# Fitting a helical minibinder to a Streptomyces response regulatory domain

Proline, alanine and leucine on a protein surface offer a binder few hydrogen bonds, so it must cover them by shape while also accommodating the polar groups nearby. That is the problem at this site on a response regulatory domain-containing protein from Streptomyces, approached here by two helices of a 77-residue minibinder.

Target sequence: MPVDHRAARALRVLLEPPNPALALQLGLQPDIEVVRDPMARPAVALVEELAAVTALLADDPECRVLVLTGSAHPGLAEAALAAGAAGLVLRDGPVEELADSIRRASMGETVVDPALG

Starting binder: LTAEDVVEDLIYRLKKLAQAFKDALELAVEMYKASKSPGALRDLIQDVKKIVREFRIELGRIIRRFERLMREVEAQQ

Co-folded model of the target and the binder:
């Protein structure tokens, strides 16, 4: 439906740390709303550090946390999952693939970008 | 598909882009104000440049979508 603007309720996504250019790109997805406040109870959080996984889950155990990385590191996917993350995804990949990872994580899937596995 | 539908789509997408652009710029400024780093100004400049670049790319996509949809409307006549 190329002109249907009445998408389902938006997935609230937190970026930690804040990332203005990525927020712009994700905010253009019809079903994604980027939120600034972790108290907004985001469905998915994108983080760049493993410590943030633990911190966010301590405050909101139901949040789905995806770790963003610029490159593959030995053991990073295992460490992220062990910390409770919902997955590990490329920071600099196509925004459409990141948005797909966000949607899948929100539905309960574990998401590890094949390039990082 | 009507011409009115295509114009409504254009308006919707332009509004969404404008809001996302404004929000991104405001966030970049907030990050700058909160930073105590000696490189904070350089970081702001780089953030703004990237935000403007993404804005230009997305605006181009919106315009091309509009042109394609309007050609479809014209073809239905």
């Amino acid at each position: 439906m190329p002109v249907d603007h009445r998408a389902a309720r938006a997935l609230r996504v937190l970026l930690e740390p804040p990332n203005p250019a990525l927020a712009l790109q994700l905010g253009l997805q019809p079903d994604i709303e980027v939120v600034r406040d972790p108290m907004a109870r985001p469905a998915v959080a994108l983080v760049e550090e493993l410590a943030a996984v633990t911190a966010l889950l301590a405050d909101d155990p139901e949040c789905r946390v995806l770790v963003l990385t610029g490159s593959a590191h030995p053991g990073l996917a295992e460490a992220a999952l062990a910390a409770g993350a919902a997955g590990l995804v490329l920071r600099d990949g196509p925004v459409e693939e990141l948005a797909d990872s966000i949607r899948r994580a929100s539905m309960g899937e574990t998401v590890v970008d094949p390039a990082l596995g | 598909l009507t011409a009115e539908d295509v114009v409504e789509d254009l308006i919707y997408r332009l509004k969404k882009l404008a809001q996302a652009f404004k929000d991104a710029l405001e966030l970049a400024v907030e990050m700058y104000k909160a930073s105590k780093s000696p490189g904070a100004l350089r970081d702001l400049i780089q953030d703004v440049k990237k935000i403007v670049r993404e804005f230009r790319i997305e605006l181009g996509r919106i315009i091309r979508r509009f042109e394609r949809l309007m050609r479809e409307v014209e073809a239905q006549q």

All structures here are models, and every effect on binding is predicted from them rather than measured. Each mutant is compared with the parent sequence, the best binder up to that point. Residues belong to the binder unless identified as the target's.

## Ile51→Val and Arg61→Lys

On helix 2, Ile51 rests against target Pro20 and Ala21, while Arg61 grazes target Glu96. Together the mutations bring a predicted gain, and the mutant becomes the parent sequence. Both new side chains keep the same partners, and Lys16 loses its target contacts, so the contacts do not explain the improvement.

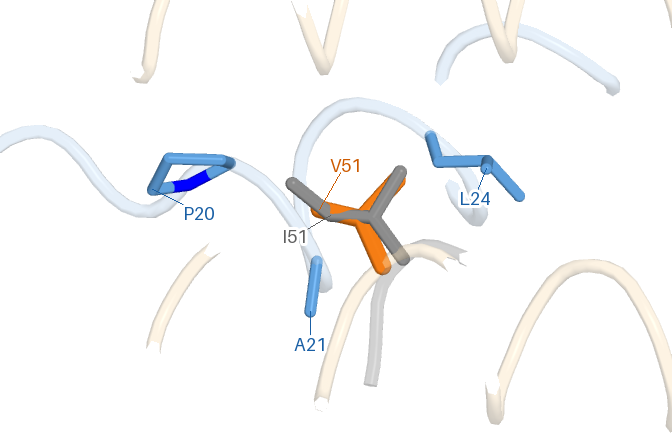
Ile51→Val, with the old side chain in gray, the new one in orange, and target Pro20, Ala21 and Leu24 in blue. Only one of the repeated predictions is pictured each time, with dashes for its possible hydrogen bonds; the discussion ignores those that don't recur across predictions.

## Glu30→Asp and Val51→Glu

Glu30, on helix 1, forms a salt bridge with target Arg36, and Val51 covers target Pro20 and Ala21. The predicted loss is large. Asp30 keeps the bridge and Glu51 hydrogen-bonds to the backbone of target Ala21, but Phe21 leaves target Leu24. Placing a carboxylate against this nonpolar patch probably costs more than new hydrogen bonds repay.

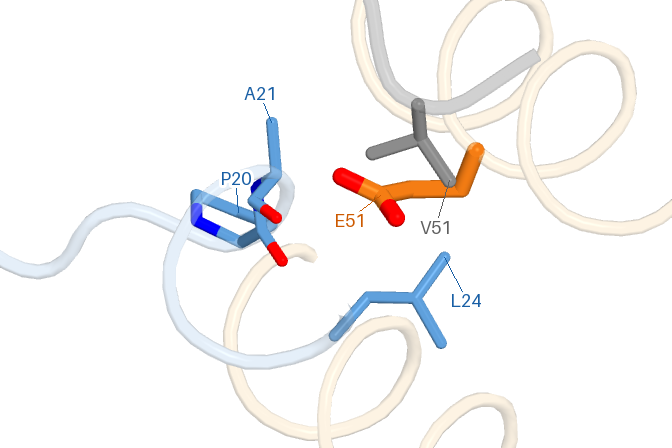
Val51→Glu beside target Pro20, Ala21 and Leu24.

## Leu27→Glu and Glu58→Ile

Leu27 on helix 1 lies across target Pro18, Pro20 and Arg36; Glu58 on helix 2 meets target Leu28. A predicted loss follows. Glu27 keeps its neighbors and Ile58 adds target Leu24, but the Glu30 salt bridge disappears. The new charge may compete for the arginine while suiting the prolines poorly, though neither mutation is tested alone.

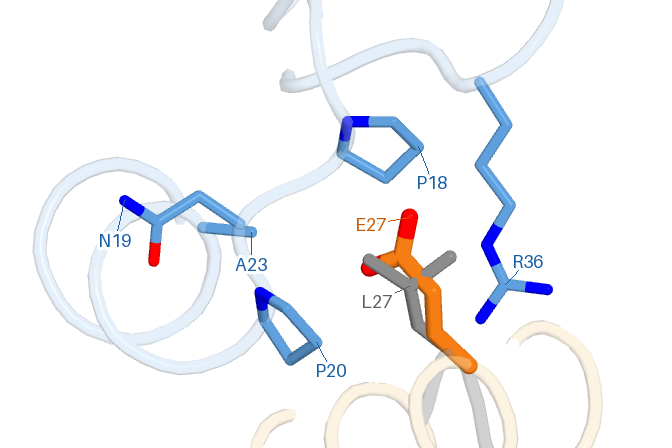
Leu27→Glu among target Pro18, Pro20 and Arg36.

## Phe21→Met and Ala24→Val

Both helix 1 residues contact target Leu24, and Ala24 also touches target Pro20. This pair gives a large predicted loss. No reliable bound arrangement emerges, so there are no new contacts to inspect. Branched valine may crowd a space that fits alanine, and removing the aromatic ring may also matter.

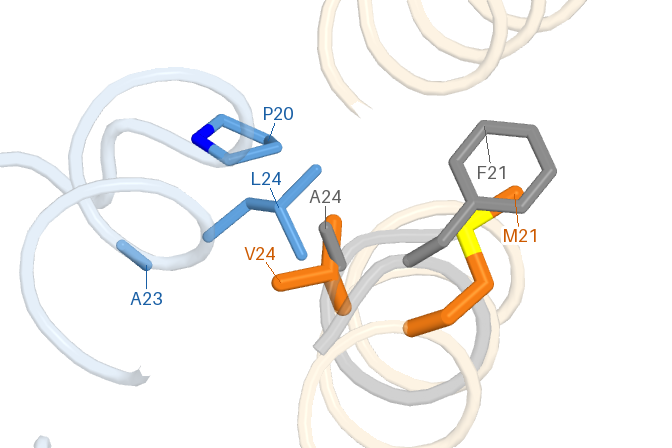
Phe21→Met and Ala24→Val near target Pro20, Ala23 and Leu24.

## Ala20→Tyr and Glu58→Arg

Ala20 and Glu58 touch target Leu28 from different helices. The result is a predicted loss. Tyr20 hydrogen-bonds to the backbone of target Gly27, and Arg58 pairs with target Glu96, yet Phe21 and Ala24 both lose target Leu24. The longer side chains may be gaining polar contacts at the expense of central packing.

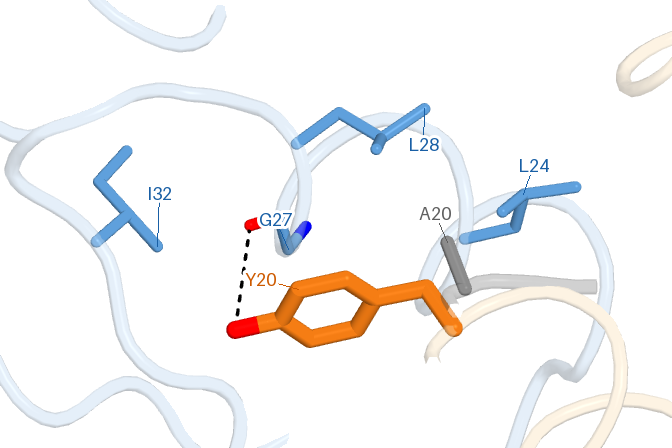
Ala20→Tyr with target Leu24, Gly27 and Leu28.

## Ala24→Tyr and Glu54→Asp

Ala24 sits against target Pro20 and Leu24, while Glu54 on helix 2 hydrogen-bonds to target Gln25. The mutant shows a large predicted loss and cannot be placed on the target with confidence. A tyrosine ring plausibly holds the surfaces apart, although the shorter acid could contribute.

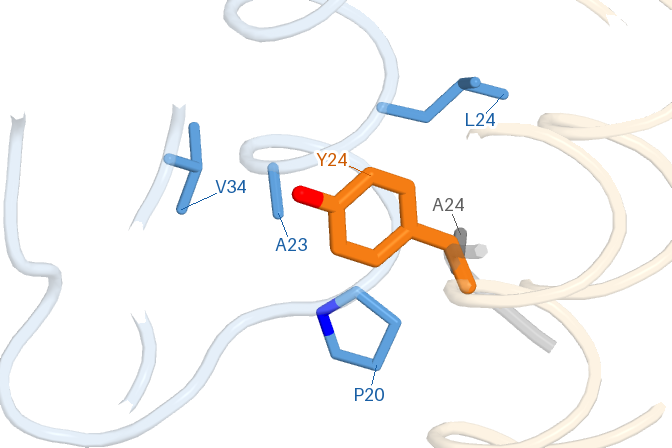
Ala24→Tyr alongside target Pro20, Ala23, Leu24 and Val34.

## Phe21→Trp and Ala24→Leu

Two residues touching target Leu24 grow while staying hydrophobic. The outcome is a large predicted loss. The binder adopts a different orientation, in which Trp21 has no lasting target contact and Leu24 only brushes the target's Leu24. Hydrophobic character apparently cannot make up for excess volume here.

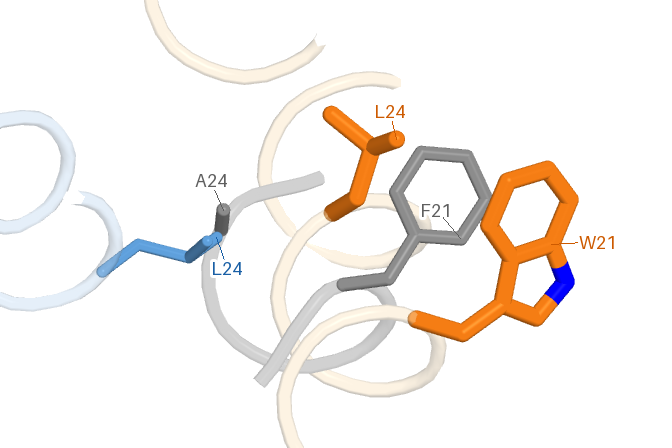
Phe21→Trp and Ala24→Leu near target Leu24, with the old binder superimposed on the new pose.

## Leu27→Ile and Glu30→Asp

Leu27 spans target Pro18, Pro20 and Arg36, and Glu30 pairs with that arginine. Predicted binding is essentially unchanged, so the parent sequence stays. Ile27 gives up target Pro18, while Asp30 retains the salt bridge. The shorter acid seems acceptable, which points to Val51→Glu as the likelier cause of the earlier loss involving Asp30.

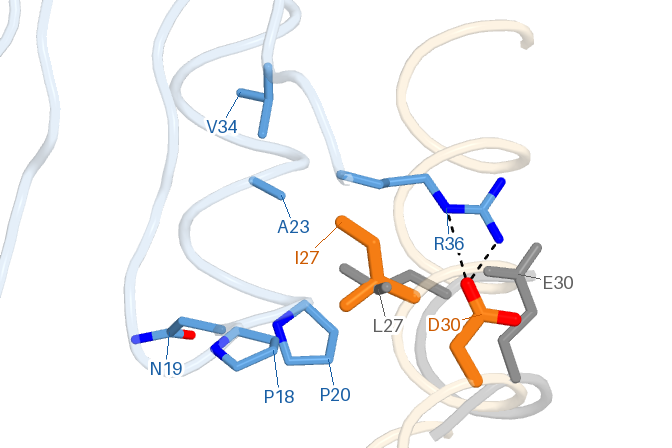
Leu27→Ile and Glu30→Asp around target Pro18, Pro20 and Arg36.

## Leu10→Phe and Asp47→Thr

Leu10 on helix 1 makes no sustained target contact, whereas Asp47 on helix 2 touches target Pro20. Neither a gain nor a loss is predicted, and the pair is set aside. Phe10 remains unengaged and Thr47 meets the same proline, suggesting that this contact needs no charge.

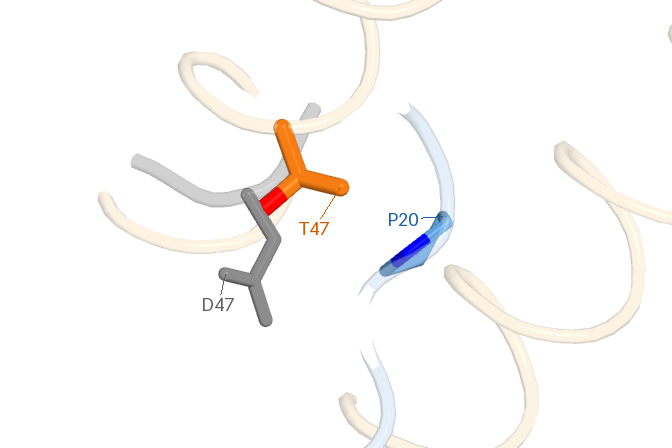
Asp47→Thr next to target Pro20.

## Ala24→Ile and Val51→Phe

Ala24 and Val51 share target Pro20 and also touch target Leu24 and Ala21, respectively. Enlarging both produces a large predicted loss, with no dependable model of the complex. Crowding around the proline is a reasonable inference, but either mutation could be responsible.

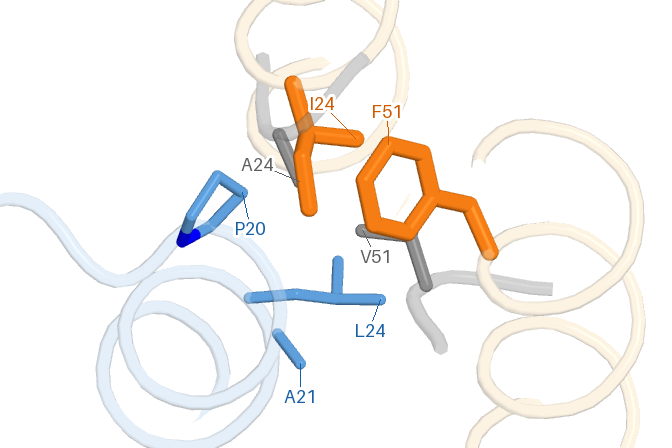
Ala24→Ile and Val51→Phe with target Pro20, Ala21 and Leu24.

## Leu27→Tyr and Glu58→Leu

Leu27 covers target Pro18, Pro20 and Arg36, and Glu58 leans on target Leu28. The prediction stays about level, leaving the parent sequence in place. Tyr27 adds target Ala23 and Leu58 adds target Leu24, while Ala20 loses target Leu28. Position 27 appears to have room for a ring, but touching more residues need not improve a design.

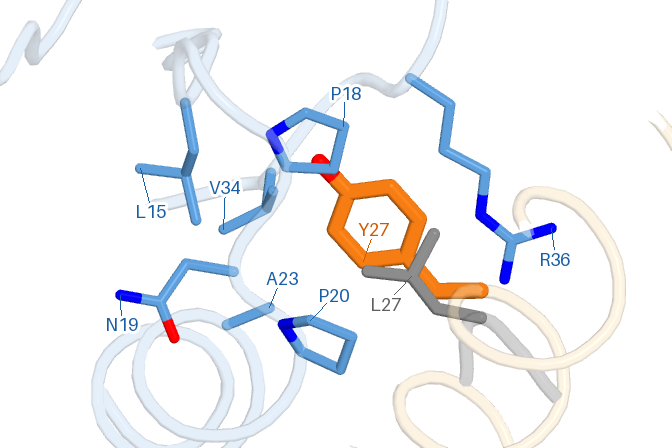
Leu27→Tyr amid target Pro18, Pro20, Ala23 and Arg36.

## Lys50→Asp and Glu54→Ala

On helix 2, Lys50 just reaches target Ala21, and Glu54 lies against target Gln25 and hydrogen-bonds to it. The predicted gain is large, and both mutations enter the parent sequence. Asp50 remains at the fringe. Ala54 contacts target Ala21 and Gln25, and Glu58 takes over the hydrogen bond to that glutamine.

A small, helix-favoring alanine may let the helix settle against the target while a neighbor one turn away supplies the polar partner. The charge reversal at position 50 could also help, and the two effects cannot be separated.

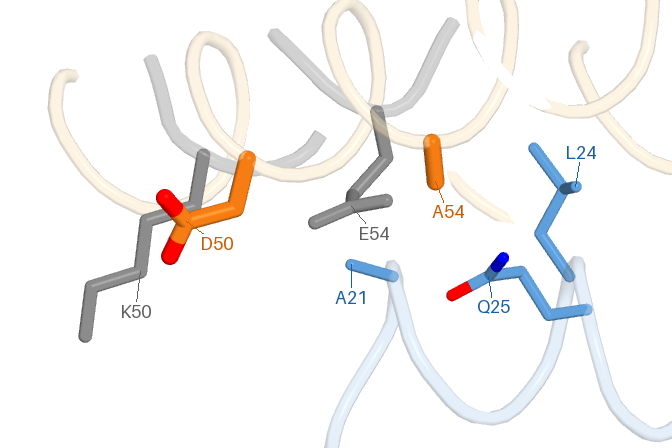
Lys50→Asp and Glu54→Ala facing target Ala21, Leu24 and Gln25.

## Ala20→Ile and Ala28→Trp

On helix 1, Ala20 touches target Leu28 and Ala28 touches target Pro20. Against the new parent sequence, the predicted loss is large. Ile20 adds target Leu24 and Gly27, but Trp28 hardly meets the proline, and Asp47 loses it. The bulky indole may disturb the fit there, though isoleucine could share the blame.

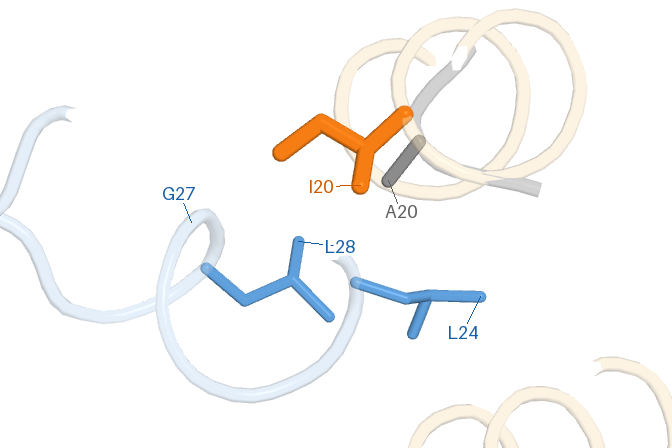
Ala20→Ile beside target Leu24, Gly27 and Leu28.

## Asp5→Glu and Asp47→Thr

Asp5, early in helix 1, skims target Met1, and Asp47 contacts target Pro20. Little changes in predicted binding, and neither mutation is kept. Glu5 finds no steady partner, and Thr47 holds the proline while Ala28 slips off it. Neither aspartate seems essential.

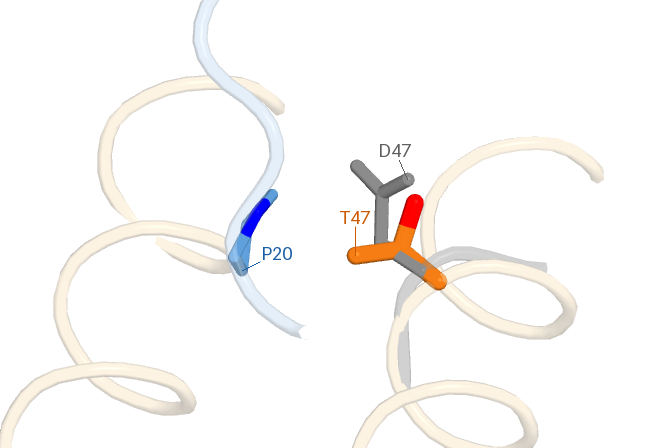
Asp47→Thr and the neighboring target Pro20.

## Val7→Ile and Asp47→Thr

The same replacement beside target Pro20 now accompanies one at Val7, a helix 1 residue without a regular target partner. The prediction is again neutral, so the parent sequence stands. Ile7 stays off the target, Thr47 keeps the proline and Ala28 loses it. Threonine appears tolerated without offering an advantage.

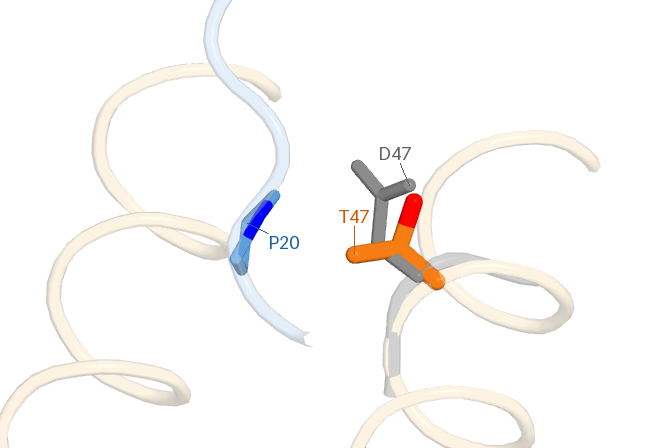
Asp47→Thr shown with target Pro20.

## Asp5→Glu and Ala24→Pro

Asp5 lightly touches target Met1, and Ala24 nestles against target Pro20 and Leu24. This mutant carries a predicted loss. Glu5 is unengaged and Pro24 keeps both contacts, but Phe21 loses target Leu24. Proline is compact, yet it lacks the backbone NH used in helical hydrogen bonding and may distort helix 1. It is the likelier cause, since Glu5 also appears in a neutral pair.

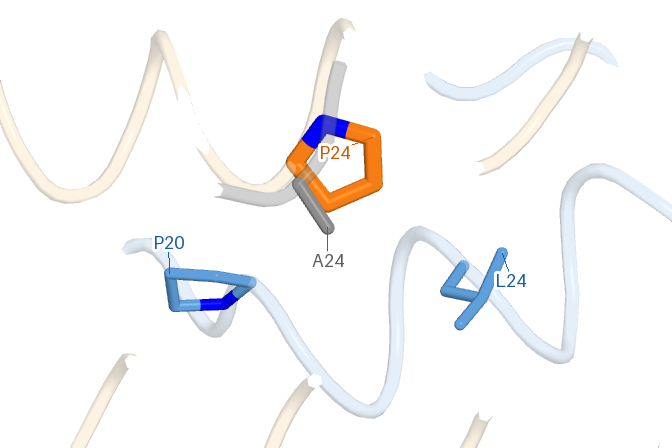
Ala24→Pro against target Pro20 and Leu24.

## Ala20→Leu and Ala28→Ile

These alanines contact target Leu28 and Pro20, respectively. Predicted binding holds roughly steady, and the mutations are not carried forward. Leu20 spreads over target Leu24, Gly27 and Leu28, and Ile28 keeps the proline. Meanwhile Ala24 loses target Leu24 and Asp47 loses target Pro20, so added and forfeited packing may cancel.

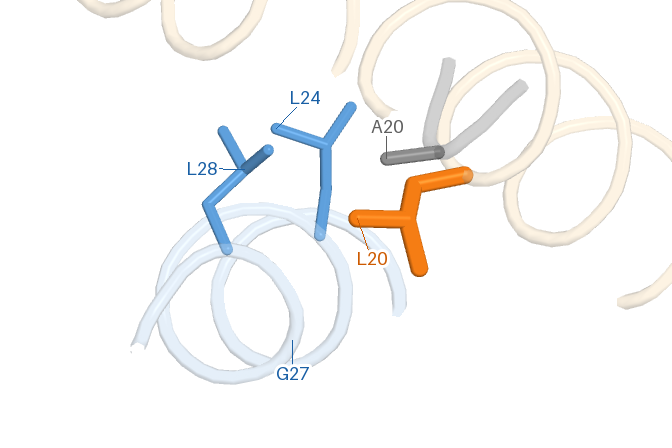
Ala20→Leu near target Leu24, Gly27 and Leu28.

## Leu44→Phe and Val48→Leu

Neither helix 2 residue consistently touches the target. No appreciable change is predicted, and the parent sequence is retained. The replacements also stay off the target, which probably explains their small effect.

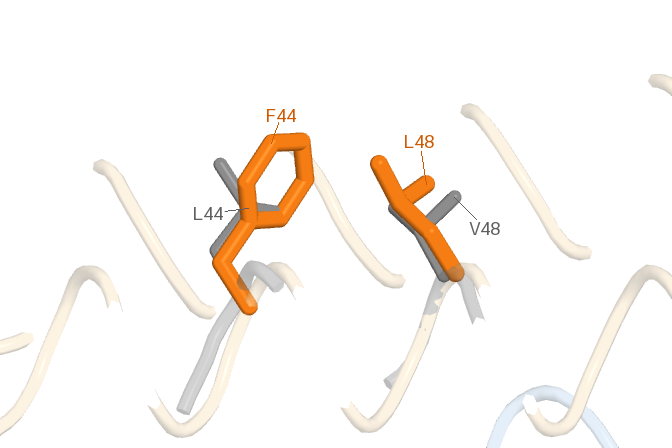
Leu44→Phe and Val48→Leu, with no target residue close enough to draw.

## Asp50→Tyr and Glu58→Asn

Asp50 grazes target Ala21, while Glu58 hydrogen-bonds to target Gln25 and rests on target Leu28. A large predicted loss results. Tyr50 remains peripheral, Asn58 keeps only the leucine, and Ala54 loses target Ala21. Asparagine may be too short to reach the glutamine, a role Ala54 cannot fill, although removing two negative charges could matter too.

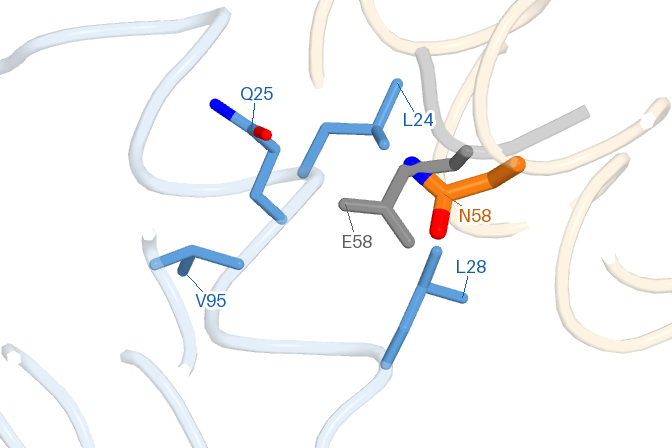
Glu58→Asn with target Leu24, Gln25, Leu28 and Val95.

## Ile51→Val, Arg61→Lys, Lys50→Asp and Glu54→Ala together

The best design of the series carries these four helix 2 mutations. It has a confidently modelled interface and a large predicted gain over the start.

Final binder: LTAEDVVEDLIYRLKKLAQAFKDALELAVEMYKASKSPGALRDLIQDVKDVVRAFRIELGKIIRRFERLMREVEAQQ

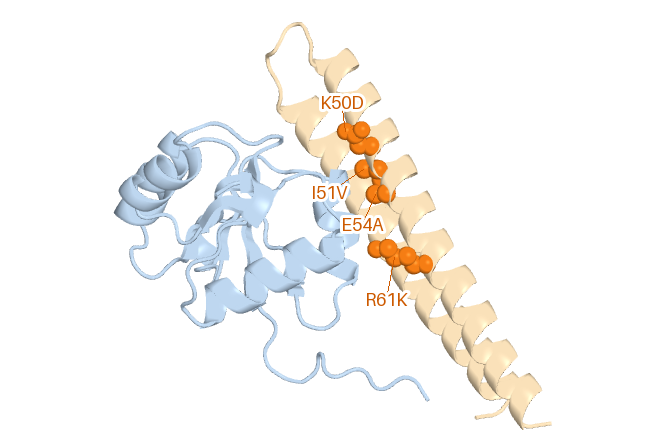
The final complex, with the target in pale blue, the binder in pale orange, and side chains that differ from the start as orange spheres.

The predictions favor close, nonpolar packing on target Pro20, Ala21 and Leu24, supplied by compact Ala24, Val51 and Ala54 with aromatic Phe21 alongside. Ala20 covers target Leu28, while Leu27, Ala28 and Met31 surround target Pro20. Positions 20, 27 and 28 tolerate some larger side chains without a predicted gain.

Around this center, they favor polar partners: an acid at position 30 for target Arg36, and Glu58 for target Gln25 once position 54 is alanine. In the final model, Lys61 also pairs with target Glu96, and Tyr12 hydrogen-bonds to target Asp4.

Because the mutations come in pairs, individual cautions remain inferences. The most consistent is to keep alanine at position 24, where every replacement tried accompanies a predicted loss. The predictions also argue against glutamate at 27 or 51, large rings at 28 or 51, and new polar contacts that come at the cost of packing on target Leu24.